# Design review: a nanobody against the YmaF-like protein of Fonticella tunisiensis

Target, the YmaF-like protein: MICGHTHYYEGITSCEHGHVHGFAGFTSYAPDTPGHVHYIRGVTTYNNGHVHEYCFYTCPAVPLPGGGHTHLIKGKTAYAAGHIHRMKVYSSDEIM

Starting nanobody (VHH): QVQLVESGGGLVQAGGSLRLSCAASGSSVKFKIMGWYRQAPGKQREVVATSSITGTTIYADSVKGRFTISRDNDKNTVDLQMNNLKPEDTADYYCRALRLISRNRFLTYWGQGTQVTVSS

A model of the two together, with the target as the first chain:
Amino acid sequence: MICGHTHYYEGITSCEHGHVHGFAGFTSYAPDTPGHVHYIRGVTTYNNGHVHEYCFYTCPAVPLPGGGHTHLIKGKTAYAAGHIHRMKVYSSDEIM
Amino acid sequence: QVQLVESGGGLVQAGGSLRLSCAASGSSVKFKIMGWYRQAPGKQREVVATSSITGTTIYADSVKGRFTISRDNDKNTVDLQMNNLKPEDTADYYCRALRLISRNRFLTYWGQGTQVTVSS
Repeated sequence: MICGHTHYYEGITSCEHGHVHGFAGFTSYAPDTPGHVHYIRGVTTYNNGHVHEYCFYTCPAVPLPGGGHTHLIKGKTAYAAGHIHRMKVYSSDEIM
Repeated sequence: QVQLVESGGGLVQAGGSLRLSCAASGSSVKFKIMGWYRQAPGKQREVVATSSITGTTIYADSVKGRFTISRDNDKNTVDLQMNNLKPEDTADYYCRALRLISRNRFLTYWGQGTQVTVSS
């Protein structure tokens, strides 16, 4: 049984070494408790001959006007092809 | 103006099947997430199944193995095939779609709902 909720996220990484990567996915599930976080894990799009893996926790939940909440997703990809990219997006409201 | 229109609900015997359909009208908007929710009388709305534009799906535990979500990105439709229906599946079923309108901002659209009643 899966308890809790998830969020959709997507975005474009920072531009490093003349290119960017796309990313998209769903967070881990987590209970809707005050200050909760989710885990994200995935692989960027293939661009400029490579991909980057990523794996980190979101920032804590932020209430939205009108109900529900979002999370800031801020972190770095794994090192690949001599560099990393930064990721910074807000998720959708909860998908449960 | 985007409108989500559900169809396919009705009365069915336990063990039977129904197929729900949801079409987005009024625009060529690309939805990132489309899905189905349900609400039984006196209960909170709950997720049934969700599908991303790239084909990733999420199902509630109570419907896994019985329900199948599918979407057609070109037609902006999402369907829910419901098999082996149980009286507990009785609810209003709502289509939901999420649109990305700017960097890091999502809009949610809901349909008006279609009733599914499963008799024993």

The site on the target takes in strand residues T6, Y8, E10, A24, G25, F26 and Y90, along with loop residues M1, Y29 and the tail from S91 to M96. It offers aromatic rings and aliphatic side chains for nonpolar packing, interspersed with acidic groups. Numbering is sequential along each chain, so nanobody positions do not follow a standard antibody scheme.

All structures and binding outcomes here are computed, and none has been measured. Each trial makes one or more substitutions in the incumbent, the best nanobody so far, and is judged against it.

## Trial 1: K32→Y

With K32→Y in CDR1, predicted affinity falls steeply. The lysine rests against target Y8 and E10 and forms a salt bridge with E10. Tyrosine removes the positive charge and puts a rigid ring in place of a flexible chain. The variant cannot be placed reliably on the target, so the lost ion pair is a likely cause but cannot be separated from the added bulk. K32 stays.

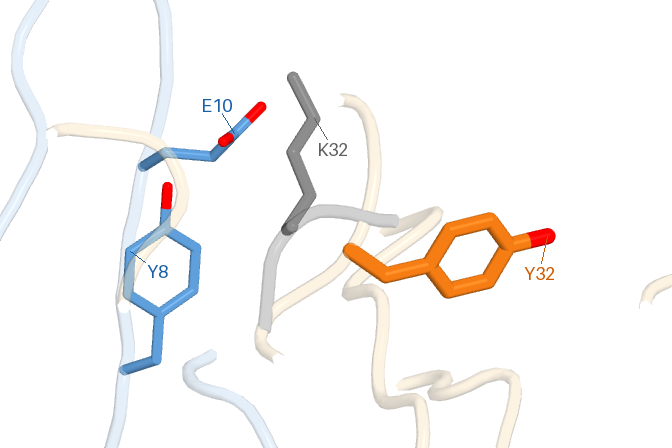
K32→Y laid onto the earlier design's pose, with the old side chain in gray, the new one in orange and target Y8 and E10 in blue. Throughout, dashed lines are the polar contacts of just the one model drawn; the discussion ignores those that don't recur across predictions.

## Trial 2: N104→G

The CDR3 substitution N104→G comes out behind in the prediction and is dropped. The asparagine lies against target V89 and Y90, while the glycine variant has no dependable modelled position. Removing the side chain probably gives up that packing, and glycine may also loosen the loop.

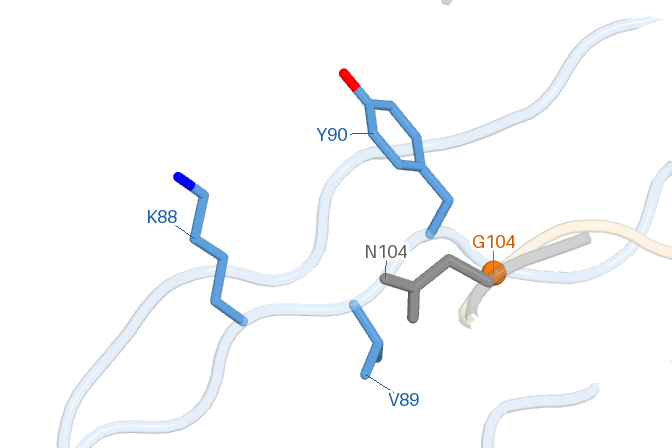
N104→G beside target K88, V89 and Y90.

## Trial 3: F106→L

Predicted affinity falls sharply with F106→L, also in CDR3. The phenylalanine ring sits against target Y8, S91 and S92, linking a strand to the start of the tail. Leucine is still hydrophobic but lacks the broad, flat face, which suggests that shape matters here. There is no trustworthy pose in which to check that idea, and F106 is retained.

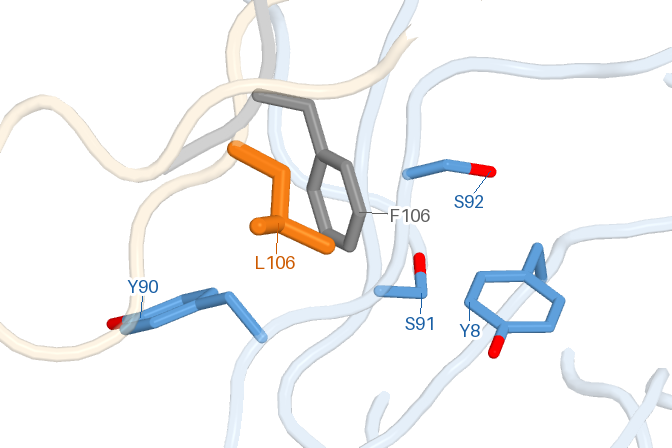
F106→L with target Y8, Y90, S91 and S92.

## Trial 4: L100→T

L100→T lowers predicted affinity and is not kept. This CDR3 leucine leans on target E10, whose side chain has a nonpolar stretch below its charged tip. The shorter, more polar threonine may cover that stretch less well, though the variant's placement is too uncertain to tell.

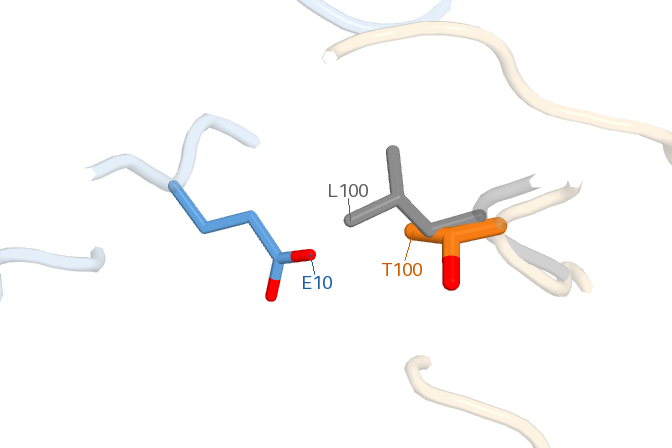
L100→T next to target E10.

## Trial 5: N104→D

N104→D leaves the design behind the incumbent in the prediction. Aspartate is nearly the same shape as the asparagine that meets target V89 and Y90, yet no reliable complex emerges. Its negative charge may be costly to bury or unwelcome near the target's acidic tail. Taken with the glycine result, this hints that a neutral side chain is useful here in the starting loop. The starting design remains the incumbent.

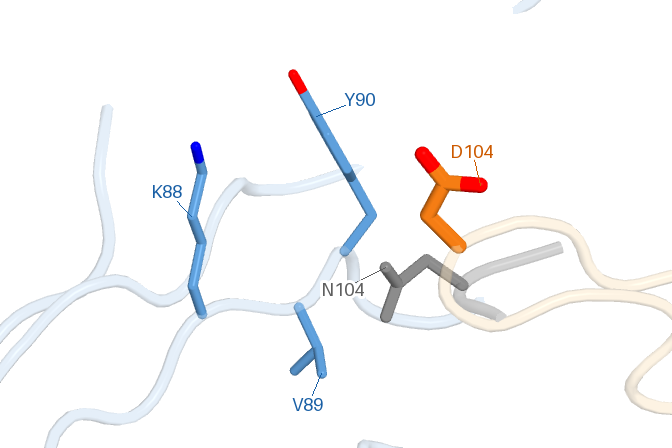
N104→D beside target K88, V89 and Y90.

## Trial 6: T54→Y

With T54→Y in CDR2, predicted affinity rises. The threonine makes no consistent contact, whereas tyrosine reaches target A24. Alanine's small side chain leaves room above a strand, and a large ring plausibly fills it. Elsewhere, binder S52 picks up target Y8, and binder T50 lets go of target I95. Y54 is carried forward.

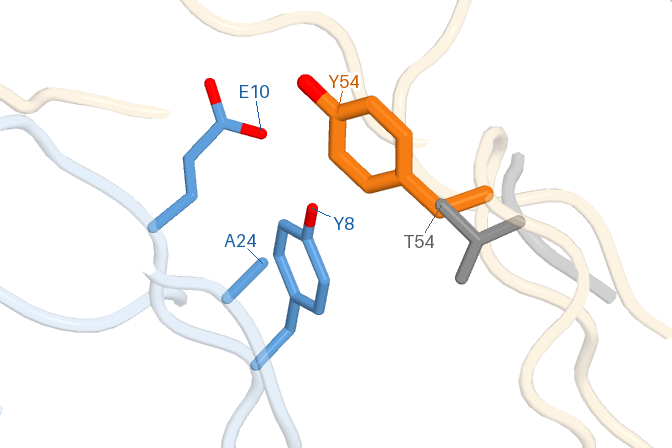
T54→Y with target Y8, E10 and A24.

## Trial 7: I33→L

I33→L in CDR1 comes out far ahead in the prediction. The isoleucine sits against target Y8 and F26. Leucine keeps both and also reaches target I95, while binder S52 loses touch with target F26.

The two side chains are isomers, with the branch one carbon farther from the backbone in leucine. That shape may settle better against the target's rings, although the modest change in contacts does not fully explain so large a gain. L33 joins the incumbent.

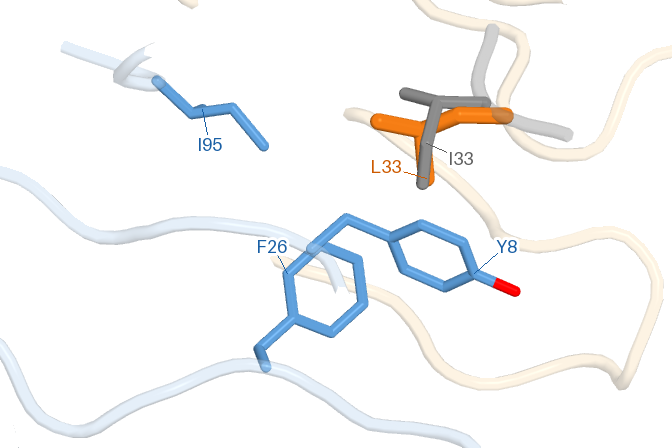
I33→L among target Y8, F26 and I95.

## Trial 8: F106→L

F106→L, now made alongside Y54 and L33, puts the design far behind in the prediction. This time there is a pose to inspect: leucine holds on to target Y8 and S92 but loses S91. A new hydrogen bond from binder T108 to target D93 does not make up the difference. The same result in two backgrounds supports the inference that this spot needs the breadth of the ring, and F106 stays.

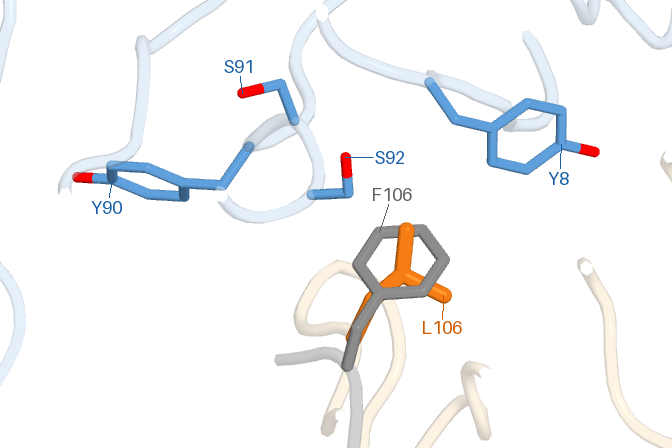
F106→L near target Y8, Y90, S91 and S92.

## Trial 9: T56→L

Predicted affinity rises with T56→L in CDR2. Threonine touches target F26, and leucine spans both F26 and A24. A longer, nonpolar side chain probably covers this hydrophobic patch more fully, next to binder Y54. Binder K32 slips away from target Y8 but keeps its salt bridge to E10. L56 is adopted.

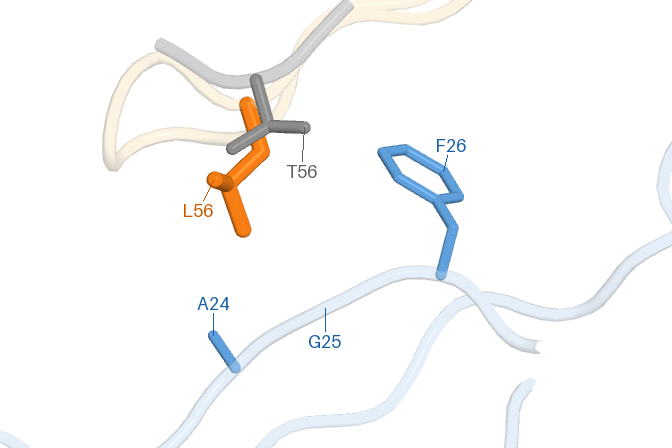
T56→L with target A24, G25 and F26.

## Trial 10: F106→A

F106→A brings a large fall in predicted affinity. The nanobody takes a different pose, in which position 106 has left target Y8, S91 and S92. The alanine instead touches target I95 and makes a backbone hydrogen bond to target D93. These contacts belong to a rearranged complex, which suggests that the ring helps fix the original orientation. The incumbent is unchanged.

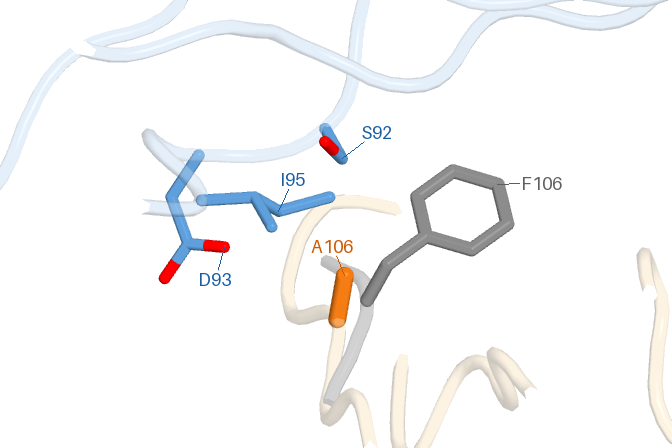
F106→A with the old binder laid onto the new pose, showing target S92, D93 and I95.

## Trial 11: K32→E/L100→T/F106→L/T108→L

Together, K32→E/L100→T/F106→L/T108→L come out far behind in the prediction. In the incumbent, K32 and L100 engage target E10, F106 lies against target Y8, S91 and S92, and T108 only grazes target D93. The variant yields no credible pose for comparison.

Glutamate at position 32 would turn an attraction to target E10 into a repulsion, and L100→T and F106→L each lower predicted affinity alone in earlier trials. The loss cannot be assigned to any one substitution, and the effect of T108→L is unknown. None is kept.

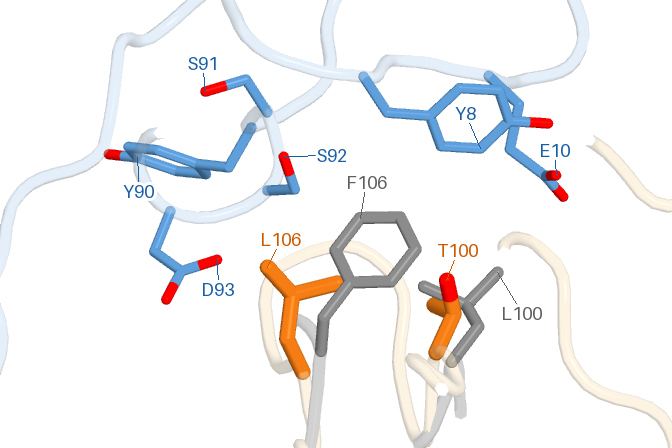
F106→L and L100→T laid onto the earlier design's pose, with target Y8, E10, Y90, S91, S92 and D93.

## Trial 12: S52→R

S52→R in CDR2 sends predicted affinity sharply down. The small serine is tucked against target Y8, and with arginine the complex is no longer modelled with confidence. A positive charge might seem suited to a site containing target E10, but this position probably lacks room for so long a side chain. S52 remains.

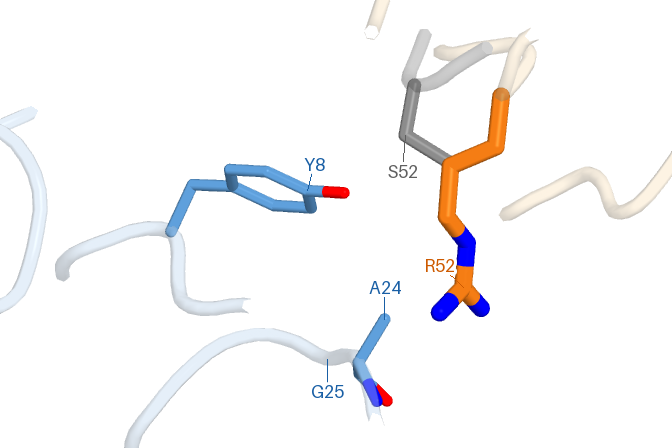
S52→R near target Y8, A24 and G25.

## Trial 13: K32→R/N104→G/R105→L/T108→S

The combination K32→R/N104→G/R105→L/T108→S comes out ahead in the prediction. Arginine at position 32 preserves the packing and salt bridge with target E10, which binder Y54 now touches too. In CDR3, G104 gives up target V89 and only brushes Y90. Its neighbor L105 settles against target Y90, where R105 has no lasting contact, and S108 loses the threonine's marginal contact with target D93.

N104→G alone is unfavorable in trial 2, so its cost is either outweighed or absent here. One reading is that L105 takes over the packing on target Y90 while glycine lets the loop adjust. No variant isolates the source of the gain, and all four substitutions are carried forward.

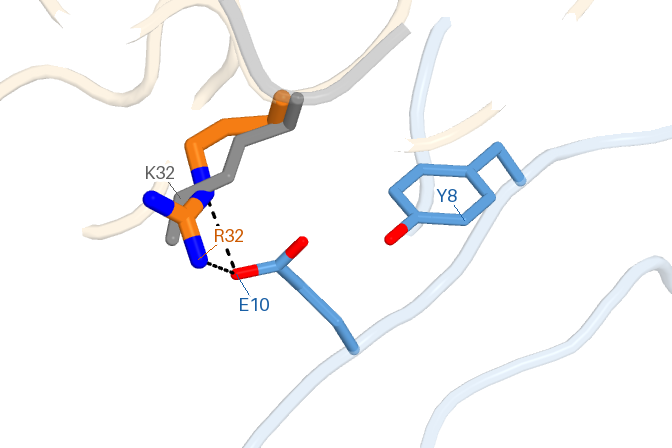
K32→R with target Y8 and E10.

## Trial 14: I58→L

Predicted affinity is essentially unchanged by I58→L in CDR2. Either side chain rests on target F26. The same exchange of isomers matters greatly at position 33, so position 58 appears less sensitive to where the chain branches. The incumbent keeps I58.

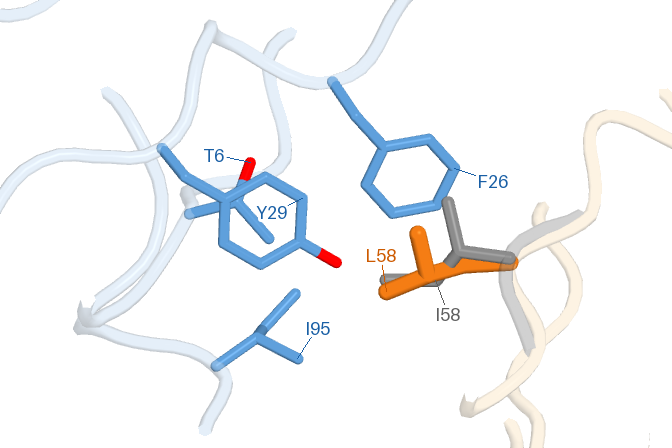
I58→L with target T6, F26, Y29 and I95.

## Trial 15: L33→F

With L33→F, predicted affinity falls. In the current incumbent, L33 contacts target Y8 and F26, and phenylalanine keeps these while adding target I95. Binder Y37 and R96 gain hydrogen bonds to the backbone of target I95 and E94, respectively. Meanwhile, binder V47 parts from target I95, and binder T50 from target F26.

The larger ring may disturb the surrounding packing by more than its new contacts are worth. Since both isoleucine and phenylalanine trail leucine in the predictions, precise fit seems more important than simply reaching target I95. L33 stays.

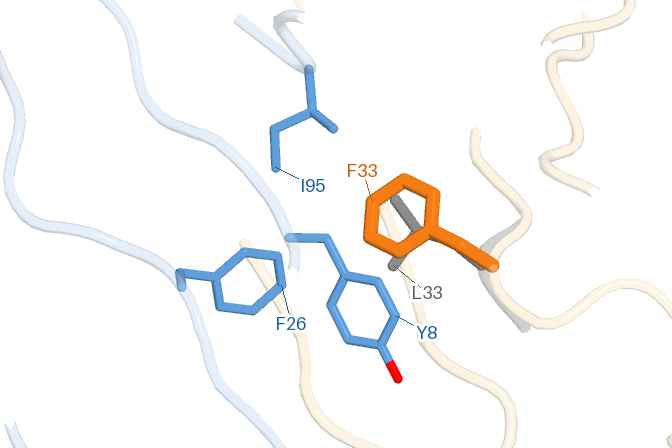
L33→F among target Y8, F26 and I95.

## Trial 16: Y54→F/I58→L/R99→L/I101→L

Y54→F/I58→L/R99→L/I101→L comes out about level with the incumbent in the prediction. F54 meets target E10 and A24 as tyrosine does, and L58 stays on target F26. CDR3 positions 99 and 101 make no persistent contact before or after. The hydroxyl of Y54 therefore looks dispensable, although opposing effects could cancel within the group. The set is not adopted.

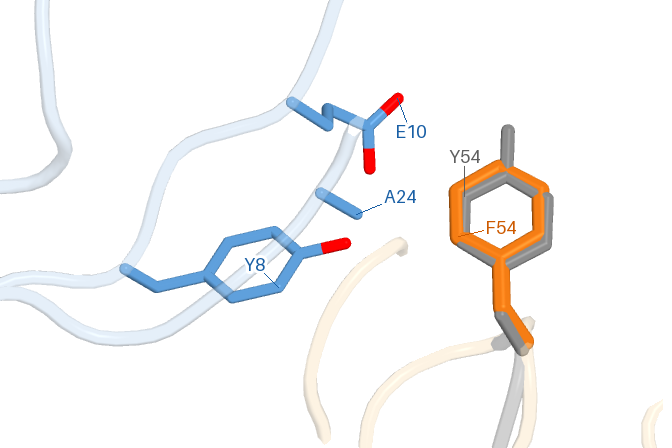
Y54→F with target Y8, E10 and A24.

## The final design: K32→R/I33→L/T54→Y/T56→L/N104→G/R105→L/T108→S

The best design overall is the one from trial 13, which also carries the substitutions of trials 6, 7 and 9. It comes out far ahead of the starting nanobody in the prediction, and its interface is modelled with confidence.

Final nanobody: QVQLVESGGGLVQAGGSLRLSCAASGSSVKFRLMGWYRQAPGKQREVVATSSIYGLTIYADSVKGRFTISRDNDKNTVDLQMNNLKPEDTADYYCRALRLISRGLFLSYWGQGTQVTVSS

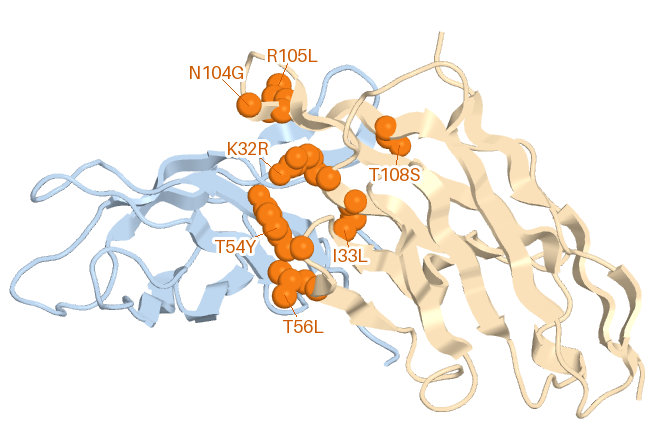
The whole final complex, with the target in pale blue, the binder in pale orange and the side chains that differ from the start as orange spheres.

## What this target wants from a binder

The predictions favor well-fitted hydrophobic cover over target Y8, A24 and F26. On the binder, that means leucine at 33 against target Y8 and F26, and phenylalanine at 106 against target Y8, S91 and S92. An aromatic ring at 54 and leucine at 56 extend the cover to target A24, while either isoleucine or leucine serves at 58.

Around this core, the favored designs keep a positive side chain at 32 paired with target E10, and a CDR3 side chain on target Y90, either N104 or L105 with its accompanying substitutions. In the final model, binder R96 also forms a salt bridge with target D93, framework V47 holds target I95 and M96, and binder T50 touches target F26. No trial tests those three positions.

The predictions argue against tyrosine in place of the charge at 32, phenylalanine at 33, arginine in place of the small serine at 52, threonine at 100, aspartate or an unaccompanied glycine at 104, and smaller aliphatic residues at 106. They favor extending nonpolar packing while preserving the existing fit and charge pairing.